Designing a nanobody against a Gimesia HPt domain

The target is an HPt domain-containing protein from Gimesia, possibly just one domain of it: MSNSNTTNKAGQWHLIDGGRILDMAIGDTDFLAELIDLFLSIVPEQMCEISLAIERKDAATLAITAHGFKGTVANYTKAEPYLLLQELEDLGKSNRLQEASISYVELENEMQELISELNMFMAQVCH

The starting binder is a nanobody: EVQLVESGGGVVQPGGSLRLSCVASRITLGSRNMAWYRQTPGNQRDWLATILRTGSIYYADSVKGRFTVSRDNAKNTVYLQMNSLRPEDTALYYCRDILRNYWGQGTLVTVSS

Structure prediction before any mutation:
């Protein structure tokens, strides 16, 4: 019985790049699962740090944290979560905190979608 | 290639109104987060308003209550309705596709006192 989610790999994912993720851990899906679990474990802390930087109008911390988190996210997606972190980094560099709060709300939504896709991806490839 | 084209700028007296338009080629504006900015010589571009693809709308404090952003998906156009215009609203006005960082060439608004 094929899962329908495996027969249409191109375009199956809105956010993640499944081929790129598989390439990272060629031949070792247990290692891949550990990498994804680690990423998912740091997401709340990274999101909280961005939120607090915006709330405190700490543009320098916003830029630094968004930059670092963007680099980690890039392993899984160059879609909206990555683009939003790039925008947040740029807004921090230009001290545009009002715009940053708008982008943060959208990042929350896109990050939840990314988390959901990564969990579904792990369910596919670790079986 | 993507082009954003603003129009509707002009000369208006204080207290007057203008409606700016932003029309896009090669993208569907209804699927994009779009924003309006303005710029005066020697200054950074100022953010004015954002309309998200979800339809959520946000305004800078300096224009809240005077400016209204809207989108007409059938015409692939984003609008900025500017009311109660003041001399400090004189600027070059831009629309932007935020996440792809596409900008128009701008349309000039002059509010003479």
């Amino acid at each position: 019985m094929s899962n329908s989610n495996t027969t249409n790999k191109a375009g199956q994912w809105h956010l993640i790049d499944g081929g790129r993720i598989l390439d990272m851990a060629i031949g070792d899906t247990d290692f891949l699962a550990e990498l994804i679990d680690l990423f998912l474990s740091i997401v709340p802390e990274q999101m909280c740090e961005i939120s607090l930087a915006i709330e405190r109008k700490d543009a320098a911390t916003l830029a630094i944290t968004a930059h670092g988190f963007k680099g980690t996210v890039a392993n899984y997606t160059k879609a909206e979560p990555y683009l939003l972190l790039q925008e947040l980094e740029d807004l921090g560099k230009s001290n545009r905190l009002q715009e940053a709060s708008i982008s943060y709300v959208e990042l929350e939504n896109e990050m939840q979608e990314l988390i959901s896709e990564l969990n579904m991806f792990m369910a596919q490839v670790c079986h | 290639e993507v082009q954003l084209v603003e129009s509707g700028g002009g000369v208006v007296q204080p207290g007057g109104s203008l409606r700016l338009s932003c029309v896009a080629s090669r993208i569907t504006l209804g699927s994009r987060n779009m924003a309006w900015y303005r710029q005066t010589p020697g200054n950074q571009r100022d953010w004015l308003a954002t309309i998200l693809r979800t339809g959520s709308i946000y305004y800078a404090d300096s224009v809240k209550g005077r400016f209204t952003v809207s989108r007409d998906n059938a015409k692939n156009t984003v609008y900025l309705q500017m009311n109660s215009l003041r001399p400090e609203d004189t600027a070059l006005y831009y629309c932007r596709d935020i996440l792809r960082n596409y900008w128009g060439q701008g349309t000039l608004v002059t509010v003479s006192s």

The site is largely helical. Its acidic residues include E80, E87, E99, E106, E110 and E113, alongside the nonpolar L83, L84 and I102. From its framework, the starting nanobody hydrogen-bonds through Y37 to target E99 and through R45 to target R96, the latter a backbone bond. Binder W47 rests on target Q98, E99 and I102, and the CDR loops supply the other contacts.

Numbering is sequential along each chain, not by an antibody scheme. All structures and binding outcomes here come from computation, and none has been measured. Each variant is compared with the parent, the best design so far, and replacements are always in the binder.

Q: In CDR1, N33 hydrogen-bonds to target E106, and in CDR2, L52 packs against target I102. What do N33->K and L52->V do together?

A: The pair is predicted to be beneficial and becomes the parent. K33 forms salt bridges with target E87 and E106 and a hydrogen bond to S103, while V52 lies against E106. Binder R96 gives up its bridge to E87. A positive charge between glutamates plausibly helps, though this variant cannot separate the two replacements.

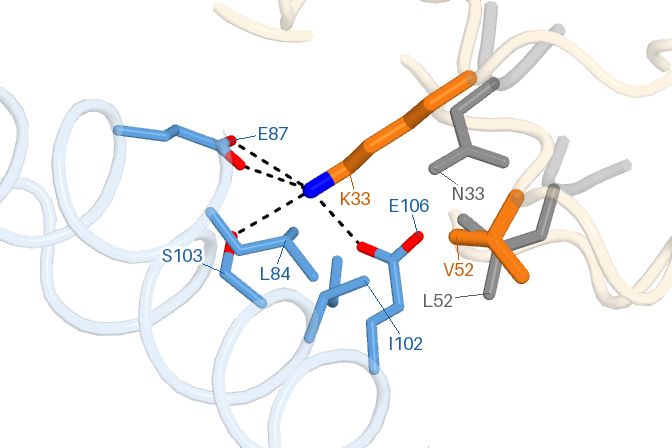
N33->K and L52->V near target E87, I102, S103 and E106, with old side chains gray, new ones orange and target residues blue. Dashes in these pictures mark polar contacts in a single prediction; the text goes by what most predictions agree on, which may be fewer bonds.

Q: I98 in CDR3 rests against target E87. How does I98->T fare?

A: Predicted affinity is higher, so the replacement is carried forward. T98 hydrogen-bonds to E87. Threonine keeps a branched shape but adds a hydroxyl, which probably suits a carboxylate better than hydrocarbon alone.

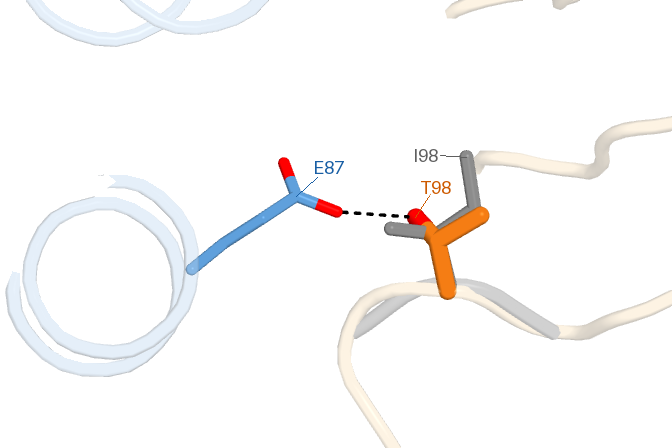
I98->T beside target E87.

Q: Y58 in CDR2 packs against target I102. What happens with Y58->F?

A: The change is predicted to be neutral, and the parent keeps tyrosine. F58 covers I102 too, suggesting that the ring makes this contact and the hydroxyl adds little.

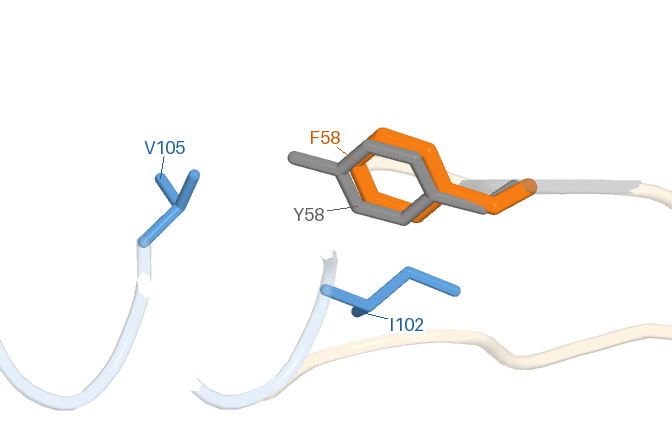
Y58->F with target I102 and V105.

Q: K33 pairs with target E87 and E106 and hydrogen-bonds to S103. What follows from K33->N, which restores the starting residue?

A: Predicted affinity is lower, and lysine stays. N33 only grazes E106, and binder T98 loses its hydrogen bond to E87. Binder R96 regains its bridge to E87 and T50 settles on target I102, evidently without compensating. This isolates a contribution from lysine, probably its reach and charge.

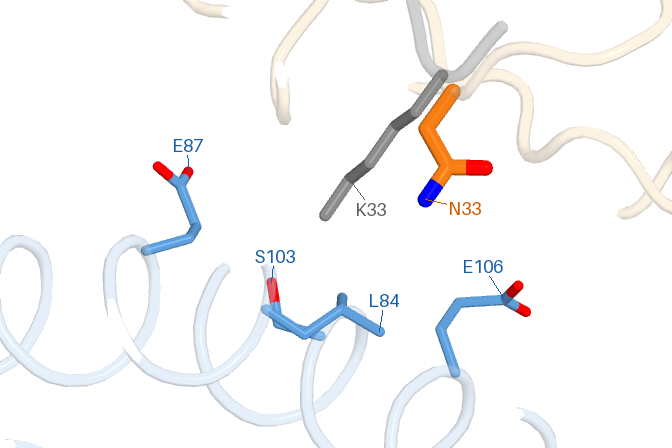
K33->N with target L84, E87, S103 and E106.

Q: T50 in CDR2 makes only a glancing contact with target I102. What is the effect of T50->V?

A: Predicted affinity is about the same, so T50 remains. Valine does pack against I102, but this extra nonpolar contact seems to be worth little.

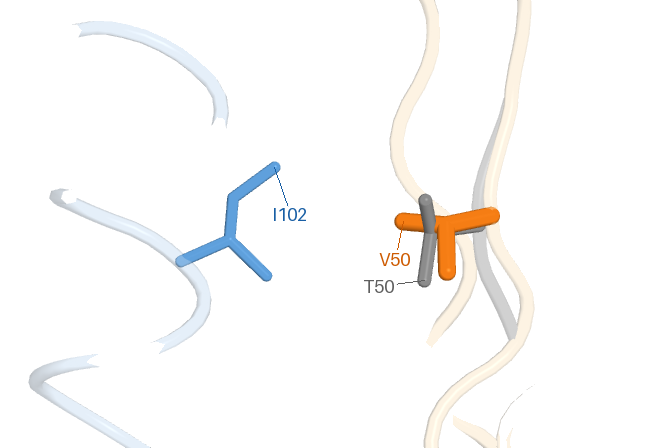
T50->V beside target I102.

Q: With K33 bridging target E87 and E106, how does K33->Y compare?

A: It is predicted to be deleterious and is dropped. Y33 lies against target L84 and E106 without salt bridges. Around E87, binder R96 regains its bridge, T98 trades its hydrogen bond for simple packing, and L99 loses contact. An uncharged ring appears to be a poor substitute for lysine among these carboxylates.

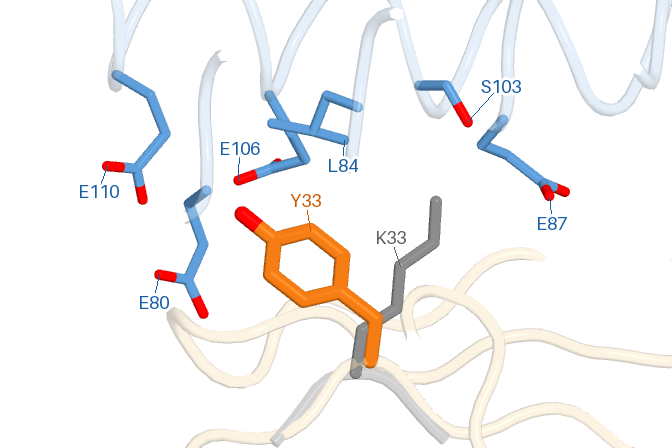
K33->Y with target L84, E87, S103 and E106.

Q: V52 sits against target E106, and Y58 against target I102. What comes of combining V52->H and Y58->E?

A: Predicted affinity is far lower, and the parent stands. The variant has no reliable modelled placement on the target. Histidine may crowd position 52, or glutamate may be unwelcome beside nonpolar I102 on an acidic surface, but neither can be singled out.

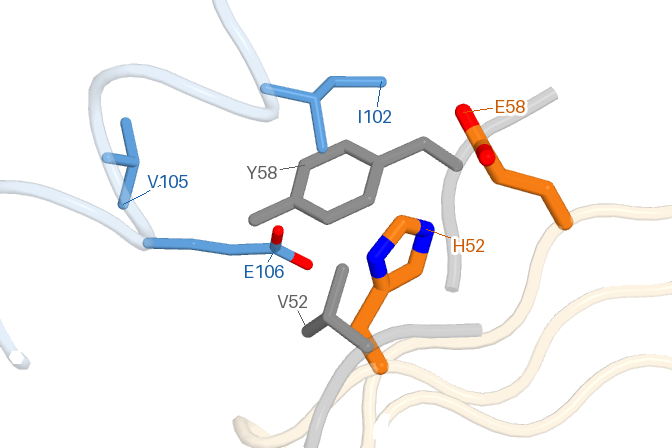
V52->H and Y58->E with target I102, V105 and E106.

Q: K33 bridges target E87 and E106, while L99 in CDR3 packs against target L83, L84 and E87. What do K33->R and L99->W do?

A: Together they are predicted to be strongly deleterious, and neither is kept. The nanobody docks differently, with R33 bridging target E80, E87 and E106, and W99 lying on V105 and E106. The larger side chains may not fit the original arrangement, though either could be responsible. Salt bridges alone do not ensure a better prediction.

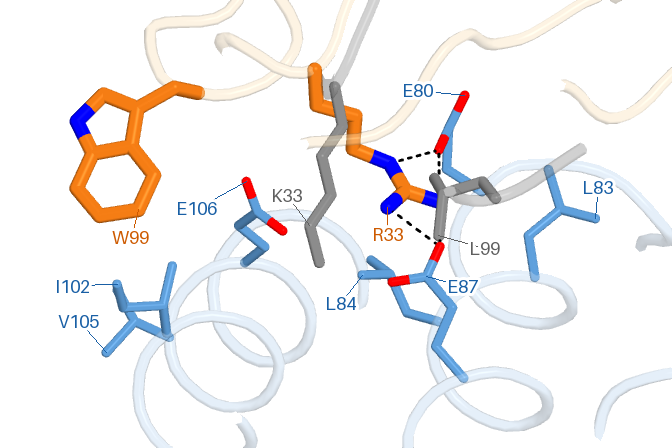
K33->R and L99->W with target E80, L83, L84, E87, V105 and E106.

Q: V52 is in contact with target E106. Where does V52->D lead?

A: It leads to much lower predicted affinity, so valine stays. D52 puts a negative charge close to E106, and repulsion is the likely cause. Neighboring binder R53 also loses a salt bridge with target E113 and comes to rest against E80.

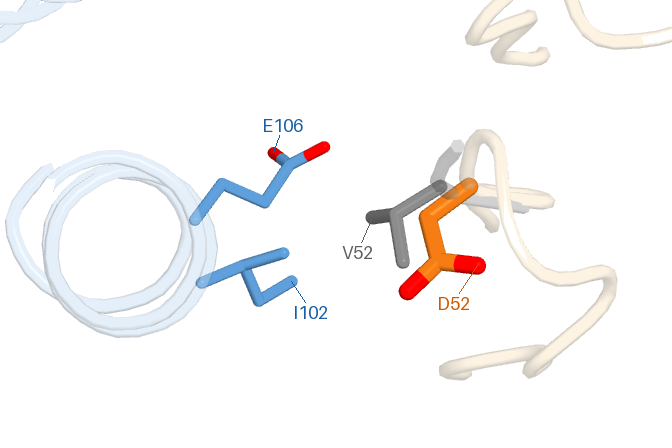
V52->D with target I102 and E106.

Q: The ring of Y58 covers target I102. How does Y58->R fare?

A: The replacement is predicted to be deleterious and is set aside. R58 still touches I102, as binder T50 now does, but binder R53 loses its bridge to target E113. Since phenylalanine is tolerated here, this nonpolar spot probably prefers a ring to a flexible, charged chain.

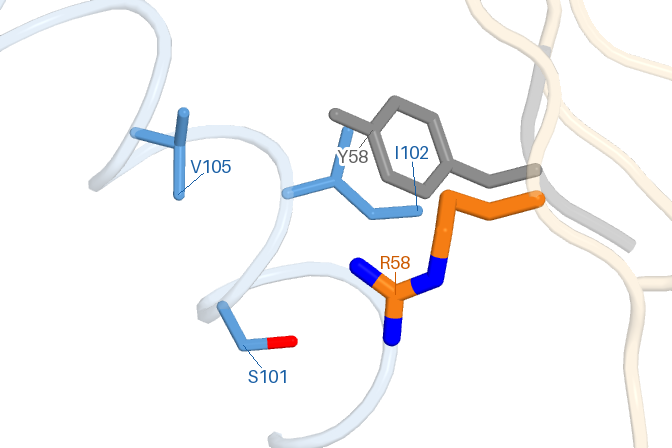
Y58->R with target S101, I102 and V105.

Q: K33 engages target E87, S103 and E106, and Y58 rests on target I102. What happens when K33->A accompanies Y58->F?

A: Predicted affinity is far lower, and the pair is discarded. No dependable bound arrangement emerges. Because Y58->F alone is predicted to be neutral, suspicion falls on alanine, which has neither the length nor the charge to engage the glutamates.

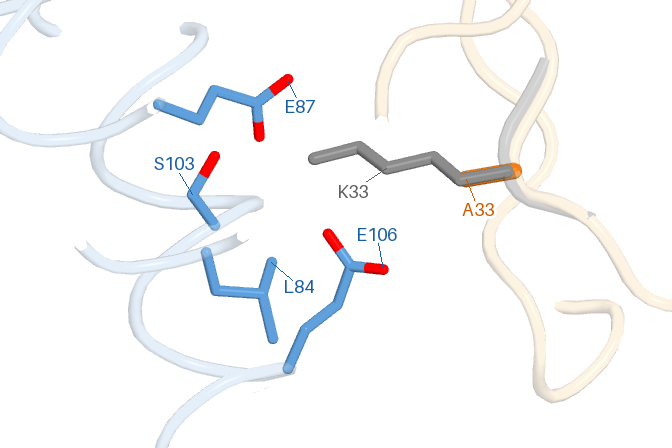
K33->A, with the variant laid onto the parent's pose, near target L84, E87, S103 and E106.

Q: Y58 contacts target I102, and R100 in CDR3 forms a salt bridge with target E80. What is the result of Y58->L with R100->G?

A: The combination is predicted to be strongly deleterious, leaving the parent in place. How it would sit on the target is uncertain. Glycine cannot make the E80 bridge and may loosen the loop, while leucine removes an aromatic ring. Their separate costs are unknown.

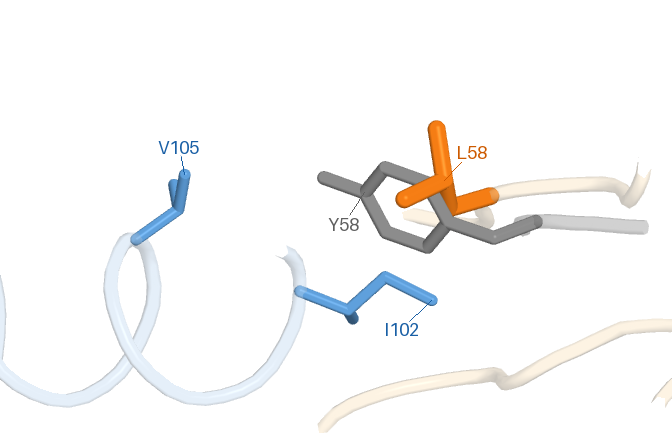
Y58->L with target I102 and V105.

Q: Y59 in CDR2 only brushes target Q98. What does Y59->F do?

A: It is predicted to be neutral and is not adopted. F59 has no persistent target contact, so this position seems too peripheral for its hydroxyl to matter.

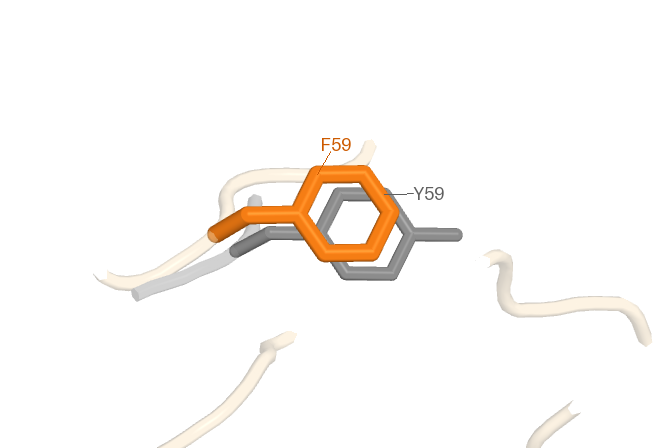
Y59->F, with no target residue close enough to be drawn.

Q: V52 packs against target E106. How does V52->I compare?

A: Predicted affinity is essentially unchanged, and the parent retains valine. I52 makes the same contact. Both side chains are branched and uncharged, and the additional carbon apparently fits without adding anything.

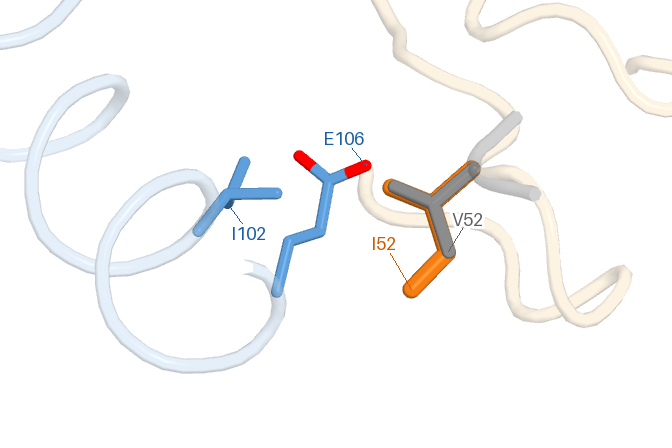
V52->I with target I102 and E106.

Q: L99 lies across target L83, L84 and E87. What follows from L99->P?

A: This variant is predicted to be strongly deleterious and goes no further. P99 touches only L83. Binder K33 also loses its packing and salt bridge with target E106, although T50 gains contact with I102. Proline probably covers too little of the leucine patch, and its constrained backbone may reshape CDR3.

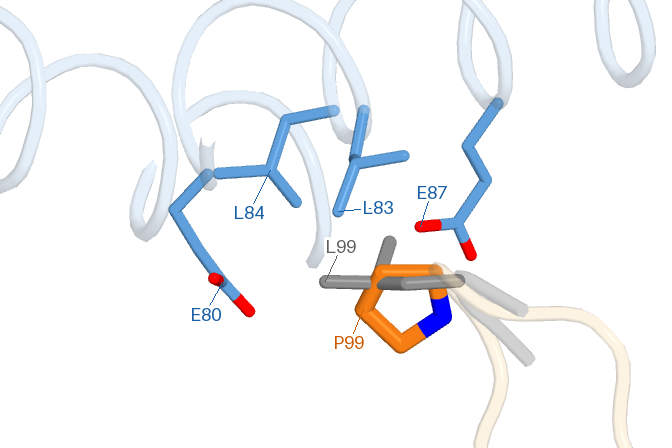
L99->P with target E80, L83, L84 and E87.

Q: Given that V52 rests on target E106, what is the effect of V52->E?

A: Predicted affinity is much lower, so the parent is unchanged. The model finds no convincing way to dock this variant. As with aspartate, a negative charge facing E106 is the likely problem, and a longer side chain does not relieve it.

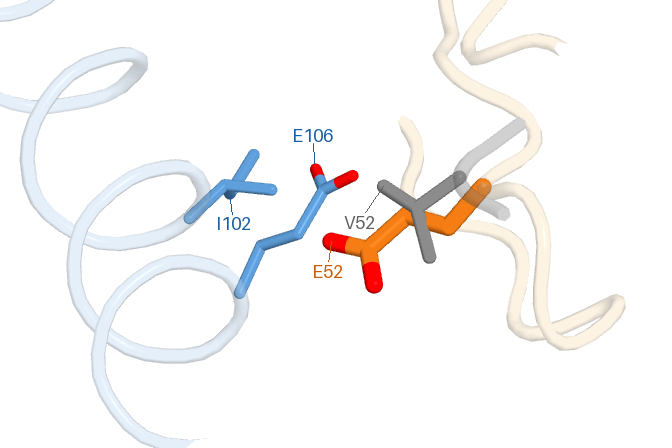
V52->E with target I102 and E106.

Q: R53 in CDR2 forms salt bridges with target E110 and E113 in the parent. How does R53->K fare?

A: It is predicted to be beneficial, and this variant becomes the parent. K53 keeps the bridge to E110 but not to E113. Binder T50 now packs against target I102, while K33 loses its bonds to S103 and E106. The positive charge is preserved, but the contacts do not readily explain the gain.

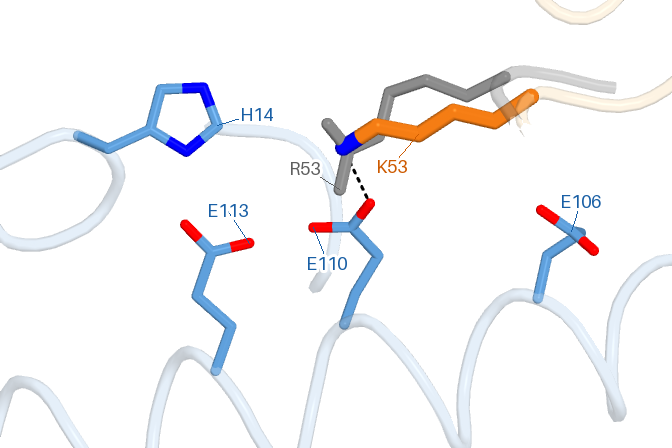
R53->K with target H14, E106, E110 and E113.

Q: In this parent, K33 forms a salt bridge with target E87. What happens with K33->G?

A: Predicted affinity is far lower, and lysine is retained. G33 makes no lasting target contact. Binder T98 and L99 both lose their contacts with E87, and a renewed bridge from binder R96 does not make up the loss. Lysine may therefore help organize the contacts around E87 as well as pairing with it.

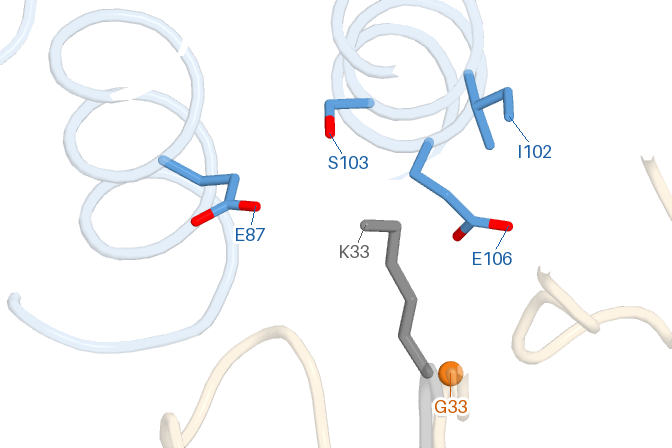
K33->G with target E87, I102, S103 and E106.

The best design carries N33->K, L52->V, I98->T and R53->K. Its predicted affinity is far higher than that of the starting nanobody, and its interface is modelled with confidence.

Its sequence is: EVQLVESGGGVVQPGGSLRLSCVASRITLGSRKMAWYRQTPGNQRDWLATIVKTGSIYYADSVKGRFTVSRDNAKNTVYLQMNSLRPEDTALYYCRDTLRNYWGQGTLVTVSS

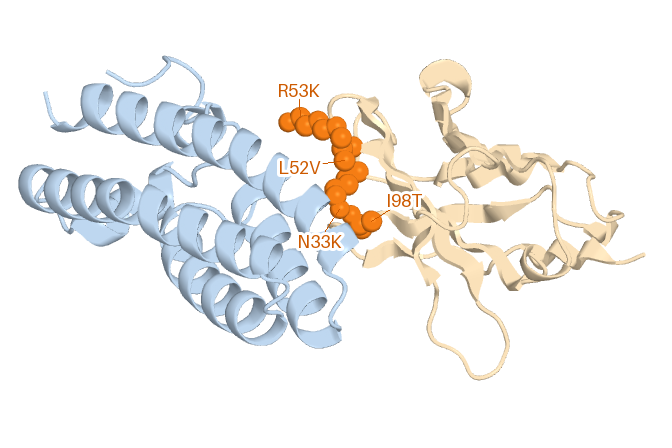
The whole final complex, with the target pale blue, the binder pale orange and side chains that differ from the start as orange spheres.

For this target, the predictions favor well-placed positive and hydrogen-bonding side chains facing the glutamates. Target E87 is the focus, paired with lysine at binder position 33 and threonine at 98. Lysine is preferred to arginine at 53, opposite target E110. Binder R100 pairs with target E80, though its contribution is never tested alone.

Between these charges, the predictions favor uncharged packing: leucine at 99 on target L83 and L84, valine or isoleucine at 52 against E106, and tyrosine or phenylalanine at 58 on I102. Binder Y37, R45 and W47 keep their framework contacts but are never varied, while the conservative replacements at 50 and 59 make little difference.

The predictions argue against acidic residues at 52, uncharged residues at 33, arginine at 58 and proline at 99. Even on this acidic surface, positive charge appears useful only where it can meet a carboxylate without disturbing the neighboring packing.